# Shaping a minibinder against fructose 1,6-bisphosphatase

The target is fructose 1,6-bisphosphatase, possibly just one domain of it. The site is a short loop and the helical surface beside it, where acidic side chains lie among a few hydrophobic ones.

Target sequence: MSISDLYSSGKHKRDLGHFASIVKIAKTDGTISEGEQELLNNVAKRLNIHENEYKEILEDPAKFPINPPVSYDDRIERLYRLTKMVFADKEVTESEMLLMRKIAIGLSFPTENVEKVCDEAIHLVVNGNELEEFNSAIKKVNTI

Starting binder, 64 residues: SEKLEKARRKIKSALLLFPVYLRRLFREIEESGKGFTEESAKKLREIIETFIKDVRKAIREALQ

Predicted starting complex, target first:
Amino acid sequence: MSISDLYSSGKHKRDLGHFASIVKIAKTDGTISEGEQELLNNVAKRLNIHENEYKEILEDPAKFPINPPVSYDDRIERLYRLTKMVFADKEVTESEMLLMRKIAIGLSFPTENVEKVCDEAIHLVVNGNELEEFNSAIKKVNTI
Amino acid sequence: SEKLEKARRKIKSALLLFPVYLRRLFREIEESGKGFTEESAKKLREIIETFIKDVRKAIREALQ
Repeated sequence: MSISDLYSSGKHKRDLGHFASIVKIAKTDGTISEGEQELLNNVAKRLNIHENEYKEILEDPAKFPINPPVSYDDRIERLYRLTKMVFADKEVTESEMLLMRKIAIGLSFPTENVEKVCDEAIHLVVNGNELEEFNSAIKKVNTI
Repeated sequence: SEKLEKARRKIKSALLLFPVYLRRLFREIEESGKGFTEESAKKLREIIETFIKDVRKAIREALQ
């Protein structure tokens, strides 16, 4: 954790950390597809991420760390924050749908639940639901 | 054109969201154990109407 995280409003720093997490997840397959690249460009633009920051994140997302989630509630909140970041414009693309599956897998949601967890997450964020409702709804669909 | 590209994005978005809402409804029906009800029929109609509304809006904006 850098000194700037302690003395700033924290919003931009958290956005950089969450964005870097998305980049790390997108790179899991070894390459970022053209559709994923366009998606990442749009997210960076919405977050007012500077060109230099963007290039650094694409090259090495580990330079912009965020605390890993440790509890089930933390994993759901991370899903919420990343889903909001990806779908902030309330429009859906095929690349965003595919990335959401990677995000759910990367957050250790069971593979058999990934589709219904993603469906629920997308619906809730697109319709403007907040974290409390999101947490409740995800827990209902993520049953074992 | 810019108008056409914007309409294409909105229509594609509606096409991607429609099955998400359908899958959610059918899971709800399955989990309820009650089969297809008046409440489920209303929800299905709302999903279809939202899709049609979104597509019609995209078409109108492209024609302006």

All structures and outcomes here are computed, so stronger or weaker binding describes the quality of a modelled interface, untested by experiment.

The binder lays its first helix across the site, from the target's loop at Glu91 and Val92 to its helix bearing Glu115, Asp119 and His123. Each design adds script-chosen substitutions to the parent, the best design so far.

## The edges of the site

What do E5A + Y21D do? In the starting binder, Glu5 has no lasting contact with the target, while Tyr21 rests against target His123 and hydrogen bonds to Asn127.

Predicted binding is stronger, and this design becomes the parent. Ala5 stays clear of the target, and Asp21 trades the tyrosine's contacts for a hydrogen bond to His123. A short polar group may suit that histidine better than a ring does, though neither substitution is tested alone.

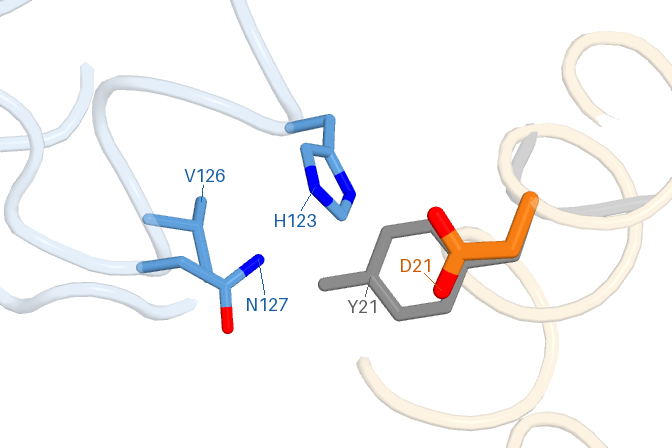
Y21D, with the old side chain in gray, the new one in orange, and target His123, Val126 and Asn127 in blue. Dashes in these pictures mark polar contacts in a single prediction; the text counts only contacts that most of the models share.

How does the binder take L17I + R27Q? Its Leu17 touches target Val92 and Val126, and its Arg27 forms salt bridges with Glu115 and Asp119 while lying against Lys116.

The pair makes predicted binding much weaker. Ile17 keeps only Val92, and Gln27 only Lys116. Isoleucine branches closer to the backbone and neutral glutamine cannot form salt bridges, so lost reach and lost charge may both contribute.

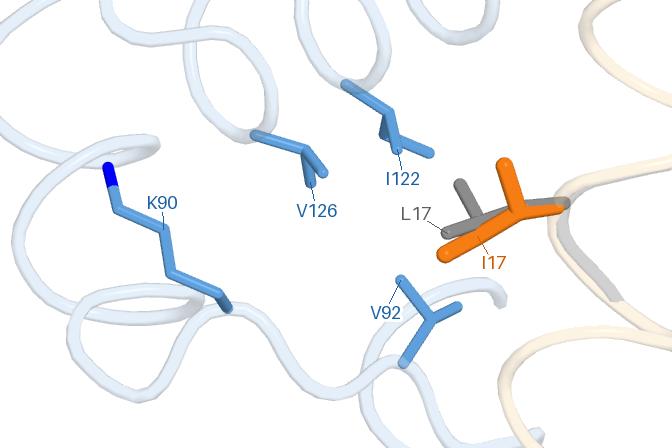
L17I beside target Lys90, Val92, Ile122 and Val126.

## The acidic helix and the loop

What follows from K10A + R24K? Binder Lys10 only grazes target Glu91. Binder Arg24 lies against Asp119, Glu120 and His123, with a salt bridge to Glu120 and a hydrogen bond to His123.

Binding is predicted to be far weaker, and the binder has no reliable placement from which to read contacts. Lysine keeps the charge at 24 but lacks arginine's flat, hydrogen-bonding guanidinium group. That seems the likelier cause, although losing Lys10 could matter too.

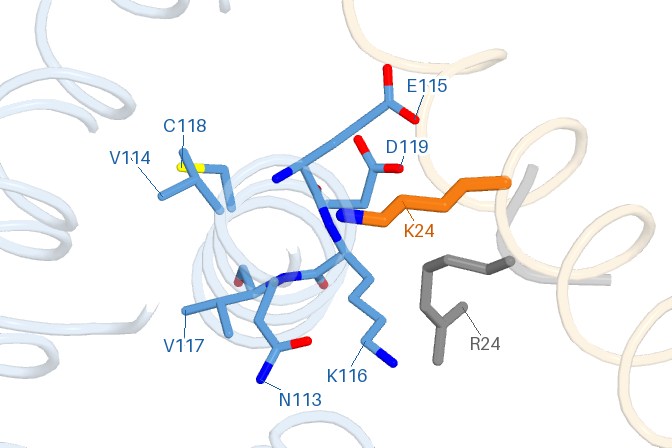
R24K laid onto the parent's pose, near target Glu115, Lys116 and Asp119.

And S13N + R24Y? Binder Ser13 sits against target Glu91 and Val92 and hydrogen bonds to the Val92 backbone, while Arg24 holds Asp119, Glu120 and His123.

Here predicted binding is much weaker, with no trustworthy pose. Asparagine may be too long for serine's place by the loop, and tyrosine cannot replace the salt bridge to Glu120.

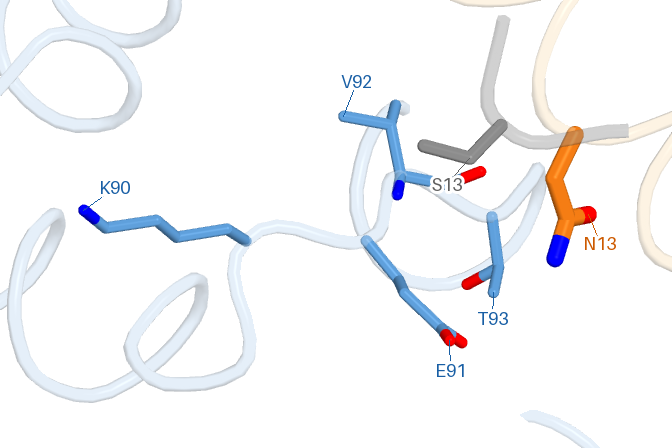
S13N at the target loop of Lys90, Glu91, Val92 and Thr93.

What comes of D21T + R27K? The binder's Asp21 hydrogen bonds to target His123, and its Arg27 bridges Glu115 and Asp119 alongside Lys116.

The result is far weaker predicted binding. Thr21 hardly reaches His123, Lys27 touches Lys116 but makes neither salt bridge, and binder Leu17 loses Val126. Positive charge alone seems insufficient at 27, perhaps because spanning two carboxylates takes arginine's broad tip.

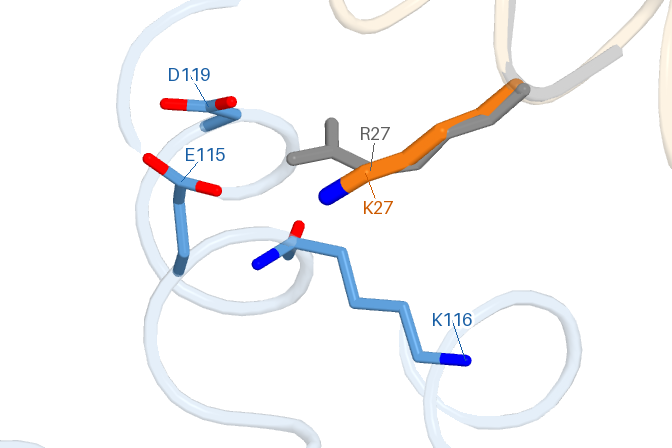
R27K with target Glu115, Lys116 and Asp119.

How do S13H + V20Y fare? Binder Ser13 bonds to the backbone of target Val92, and binder Val20, in the middle of the interface, touches Asp119.

Modelled binding is much weaker, and the binder's position becomes uncertain. Both substitutions put rings where small side chains face the target, so either could crowd the helix away from the surface.

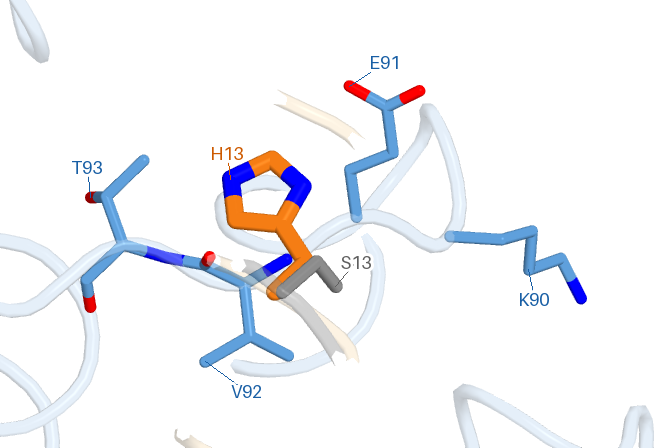
S13H laid onto the parent's pose, beside target Lys90, Glu91, Val92 and Thr93.

What happens with L16I + D21Q? Binder Leu16 rests on target Val92 and Thr93, and Asp21 has its hydrogen bond to target His123.

Predicted binding is about the same, so the parent stays. Ile16 adds contacts with Glu94 and Met97, and Gln21 both touches and hydrogen bonds to His123, but binder Leu17 loses Val126. The gains and the loss may cancel, and glutamine appears able to do aspartate's job.

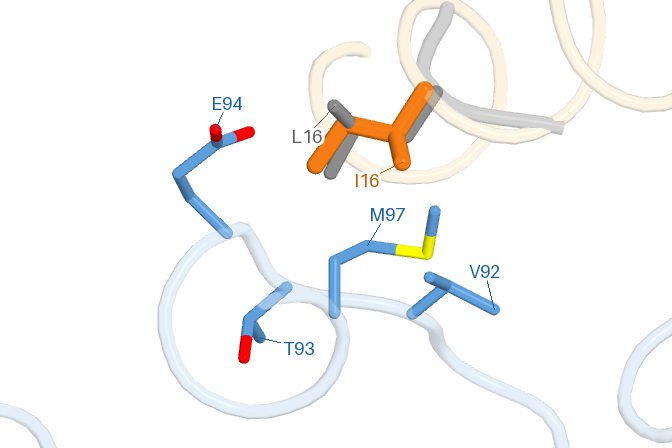
L16I among target Val92, Thr93, Glu94 and Met97.

Where do R23F + R24H lead? The binder's Arg23 touches target Glu115 and pairs with Asp119, and its Arg24 engages Asp119, Glu120 and His123.

They leave predicted binding far weaker, without a dependable pose. Two positive charges facing an acidic surface give way to largely neutral rings, which probably removes much of the attraction.

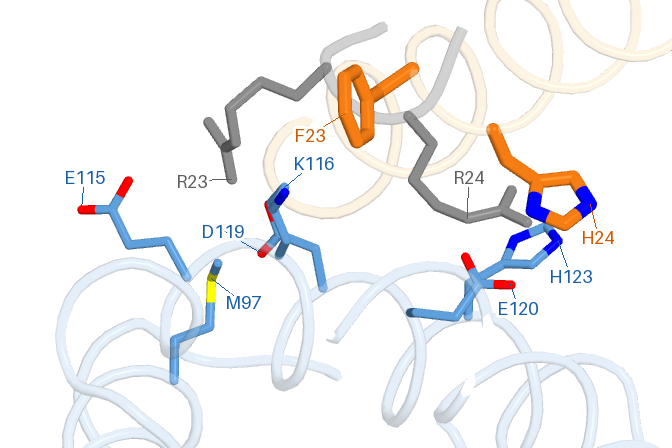
R23F + R24H facing target Glu115, Asp119, Glu120 and His123.

## The middle of the interface

What is the effect of P19E + V20I? Binder Pro19 makes no consistent contact with the target, and Val20 touches only target Asp119.

This design has stronger predicted binding and becomes the parent, with E5A + Y21D carried along. Ile20 reaches Met97 and Ile122 as well as Asp119, and binder Lys10 gains a salt bridge to Glu91. The extra carbon at 20 plausibly fills a hydrophobic gap. Glu19 does not engage the target, but replacing proline may steady the helix, so the credit cannot be divided.

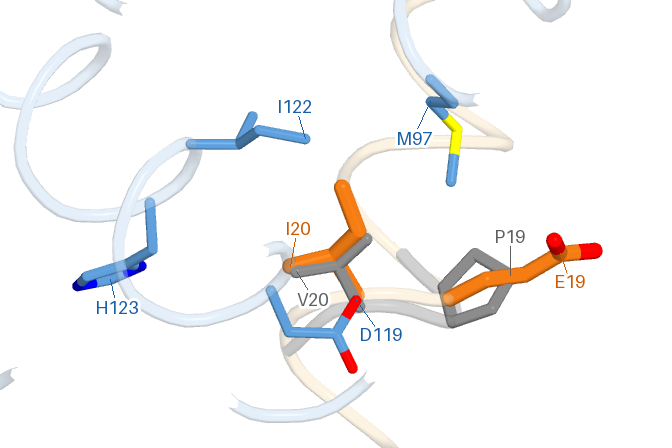
P19E + V20I with target Met97, Asp119, Ile122 and His123.

How about I20T + R23K? In the new parent, Ile20 touches target Met97, Asp119 and Ile122, and Arg23 forms a salt bridge with Asp119.

Predicted binding is weaker. Thr20 retains only Asp119, and binder Ser13 slips off Glu91. Lys23 pairs with both Glu115 and Asp119 but comes close to the like charge of target Arg101. Lost hydrophobic contact and that repulsion probably outweigh the added salt bridge.

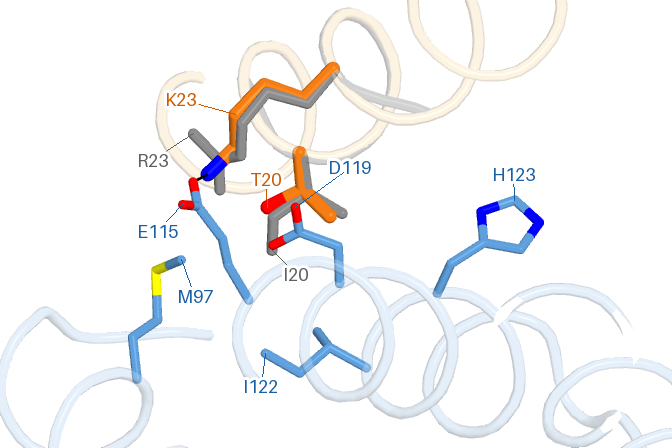
I20T + R23K near target Met97, Glu115, Asp119 and Ile122.

What if the same positions take I20A + R23E? Again the binder's Ile20 starts against target Met97, Asp119 and Ile122, with Arg23 paired to Asp119.

Binding comes out far weaker in the prediction, and no convincing pose emerges. Alanine is presumably too short to reach the hydrophobic residues, while glutamate sets a negative charge opposite Asp119.

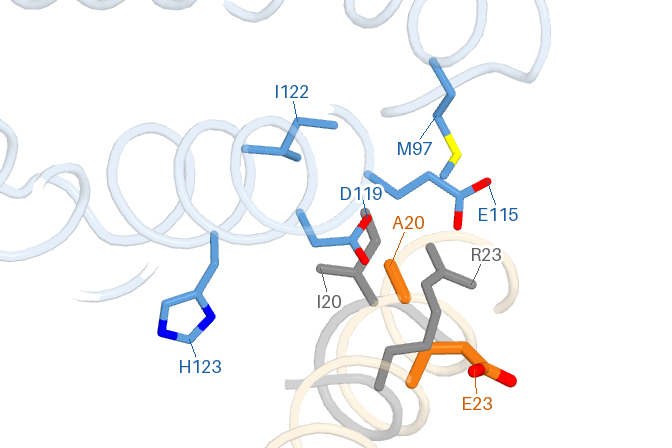
I20A + R23E with target Met97, Glu115, Asp119 and Ile122.

What do L16F + R23E bring? In this parent, Leu16 touches target Val92, Thr93, Glu94 and Met97, and Arg23 pairs with Asp119.

Much weaker binding is predicted. Phe16 keeps the same partners, but Glu23 only brushes Asp119, and binder Arg27 loses its bridge to Glu115. The contacts point to the charge reversal, though a cost from the larger ring cannot be excluded.

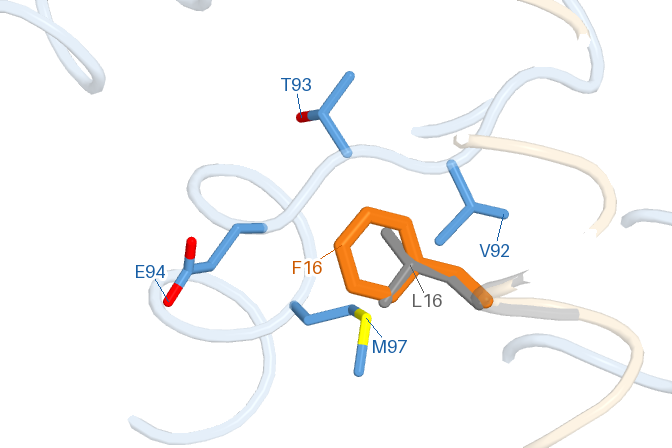
L16F against target Val92, Thr93, Glu94 and Met97.

## Along the target helix from Glu115 to His123

How does the binder respond to D21Y + F26R? Its Asp21 hydrogen bonds to target His123, and its Phe26 has no regular partner on the target.

Predicted binding turns far weaker. Neither new residue holds a target contact, so restoring Tyr21 does not restore its original interactions. Binder Arg24 no longer lies snugly on Glu120, although Arg23 gains contact with Glu115. The missing hydrogen bond may matter, and Arg26 might disturb the binder's own fold, which these contacts cannot show.

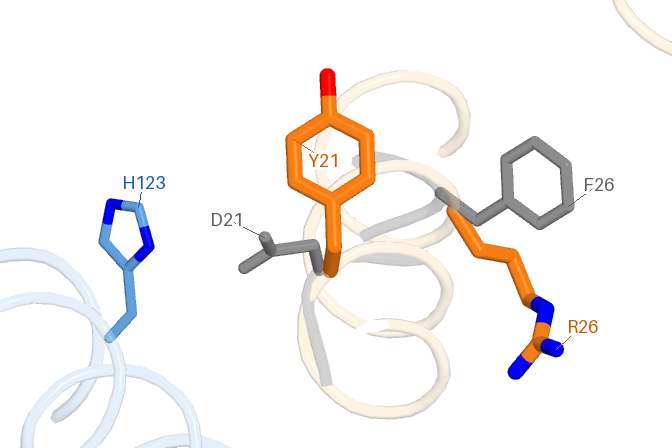
D21Y + F26R with target His123.

What results from R23E + R27Y? Both binder arginines pair with target Asp119, and Arg27 also bridges to Glu115 and touches Lys116.

Computed binding is much weaker than the parent's. Glu23 scarcely meets Asp119, and Tyr27 keeps only Lys116. The likely cause is that neither position now offers a positive charge to the acidic patch.

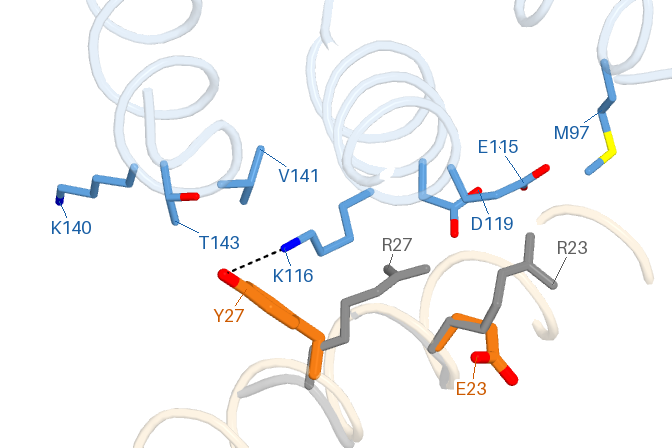
R23E + R27Y near target Glu115, Lys116 and Asp119.

What about I20G + A41R? Binder Ile20 lies against target Met97, Asp119 and Ile122, while Ala41, on the binder's second helix, has no stable target contact.

The design is predicted to bind far more weakly. The binder shifts on the target, Gly20 is almost out of reach of Asp119, and binder Leu16 loses Met97. Arg41 finds no partner. Glycine removes the central side chain and tends to loosen helices, making it the more plausible cause.

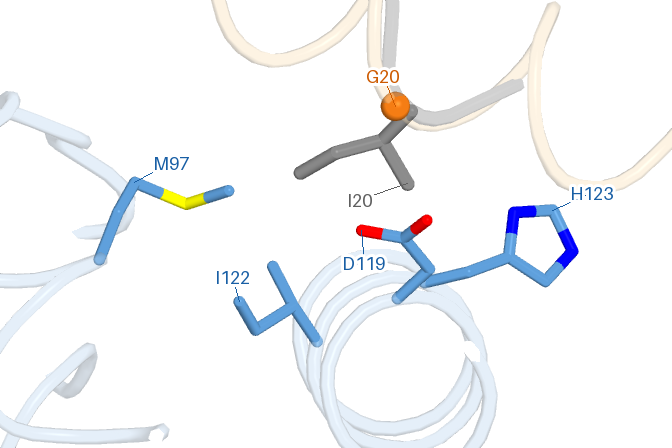
I20G opposite target Met97, Asp119, Ile122 and His123.

How do R24Y + R27E turn out? The binder's Arg24 bonds to target Glu120 and His123, and its Arg27 to Glu115 and Asp119.

Predicted binding is far weaker, and the binder cannot be placed with confidence. Neither replacement can form a salt bridge with these acids, and Glu27 probably repels them.

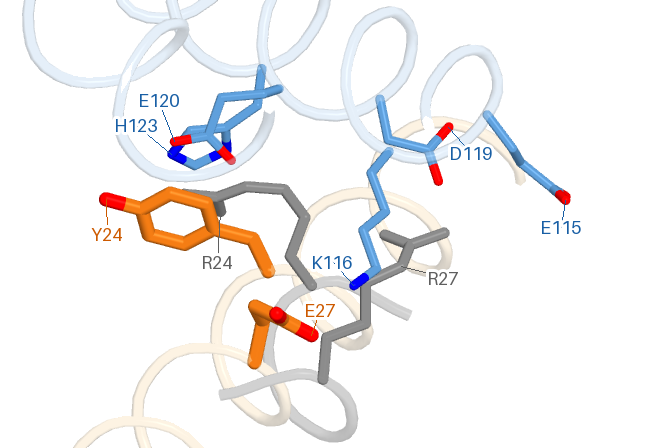
R24Y + R27E with target Glu115, Lys116, Asp119, Glu120 and His123.

What changes with D21G + R27W? Binder Asp21 bonds to target His123, and binder Arg27 spans Glu115 and Asp119 while touching Lys116.

The prediction is for much weaker binding. Gly21 loses His123, and Trp27 touches only Lys116. Binder Arg23 picks up a salt bridge to Glu115, apparently too little to replace the polar contacts lost at both positions.

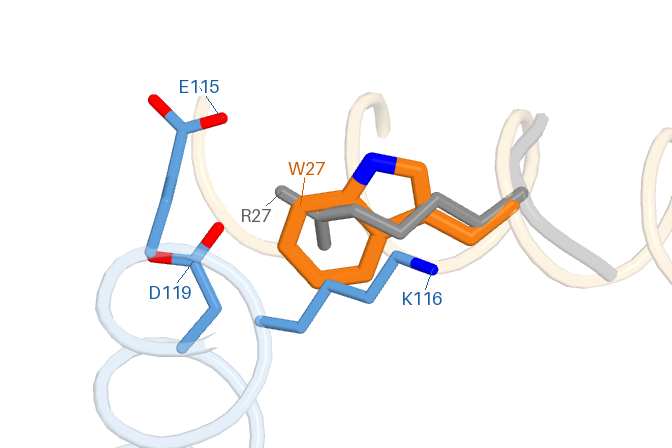
R27W beside target Glu115, Lys116 and Asp119.

## The interface as a whole

The best design carries E5A + P19E + V20I + Y21D. Its predicted binding is far stronger than the starting binder's, and its interface is modelled with confidence.

Final sequence: SEKLAKARRKIKSALLLFEIDLRRLFREIEESGKGFTEESAKKLREIIETFIKDVRKAIREALQ

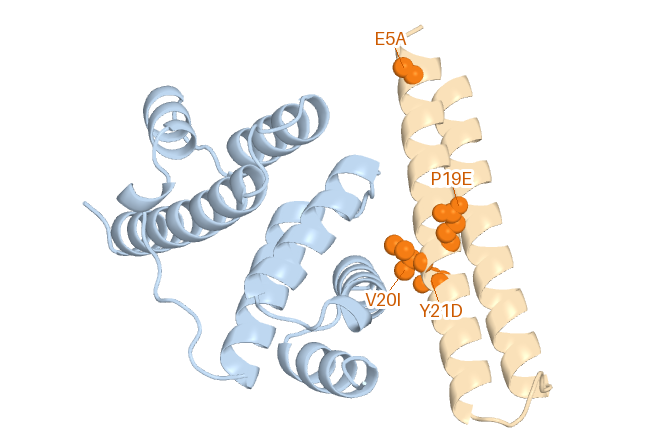
The final complex, with the target in pale blue, the binder in pale orange, and side chains that differ from the start as orange spheres.

What does this target want from a binder? The predictions favor a helix that meets the loop closely, is hydrophobic in the middle and presents arginines to the acidic patch. Because substitutions always come in pairs, each position's preference is an inference.

At the loop, the favored binder has a small Ser13 bonding to the target's Val92 backbone and Lys10 pairing with Glu91. Its Leu16 and Leu17 cover target Val92 and extend to Met97 and Val126. In the middle, the predictions favor isoleucine at binder position 20, reaching target Met97 and Ile122, and a side chain at 21, such as aspartate or glutamine, that hydrogen bonds to His123. Binder Arg23, Arg24 and Arg27 supply the salt bridges to target Glu115, Asp119 and Glu120.

Every design that replaces one of those arginines has weaker predicted binding, even with lysine, and acidic or aromatic replacements all accompany large losses. The predictions also argue against larger residues at 13, against tiny, polar or aromatic ones at 20, against giving up the hydrogen bond at 21, and possibly against proline within the binding helix.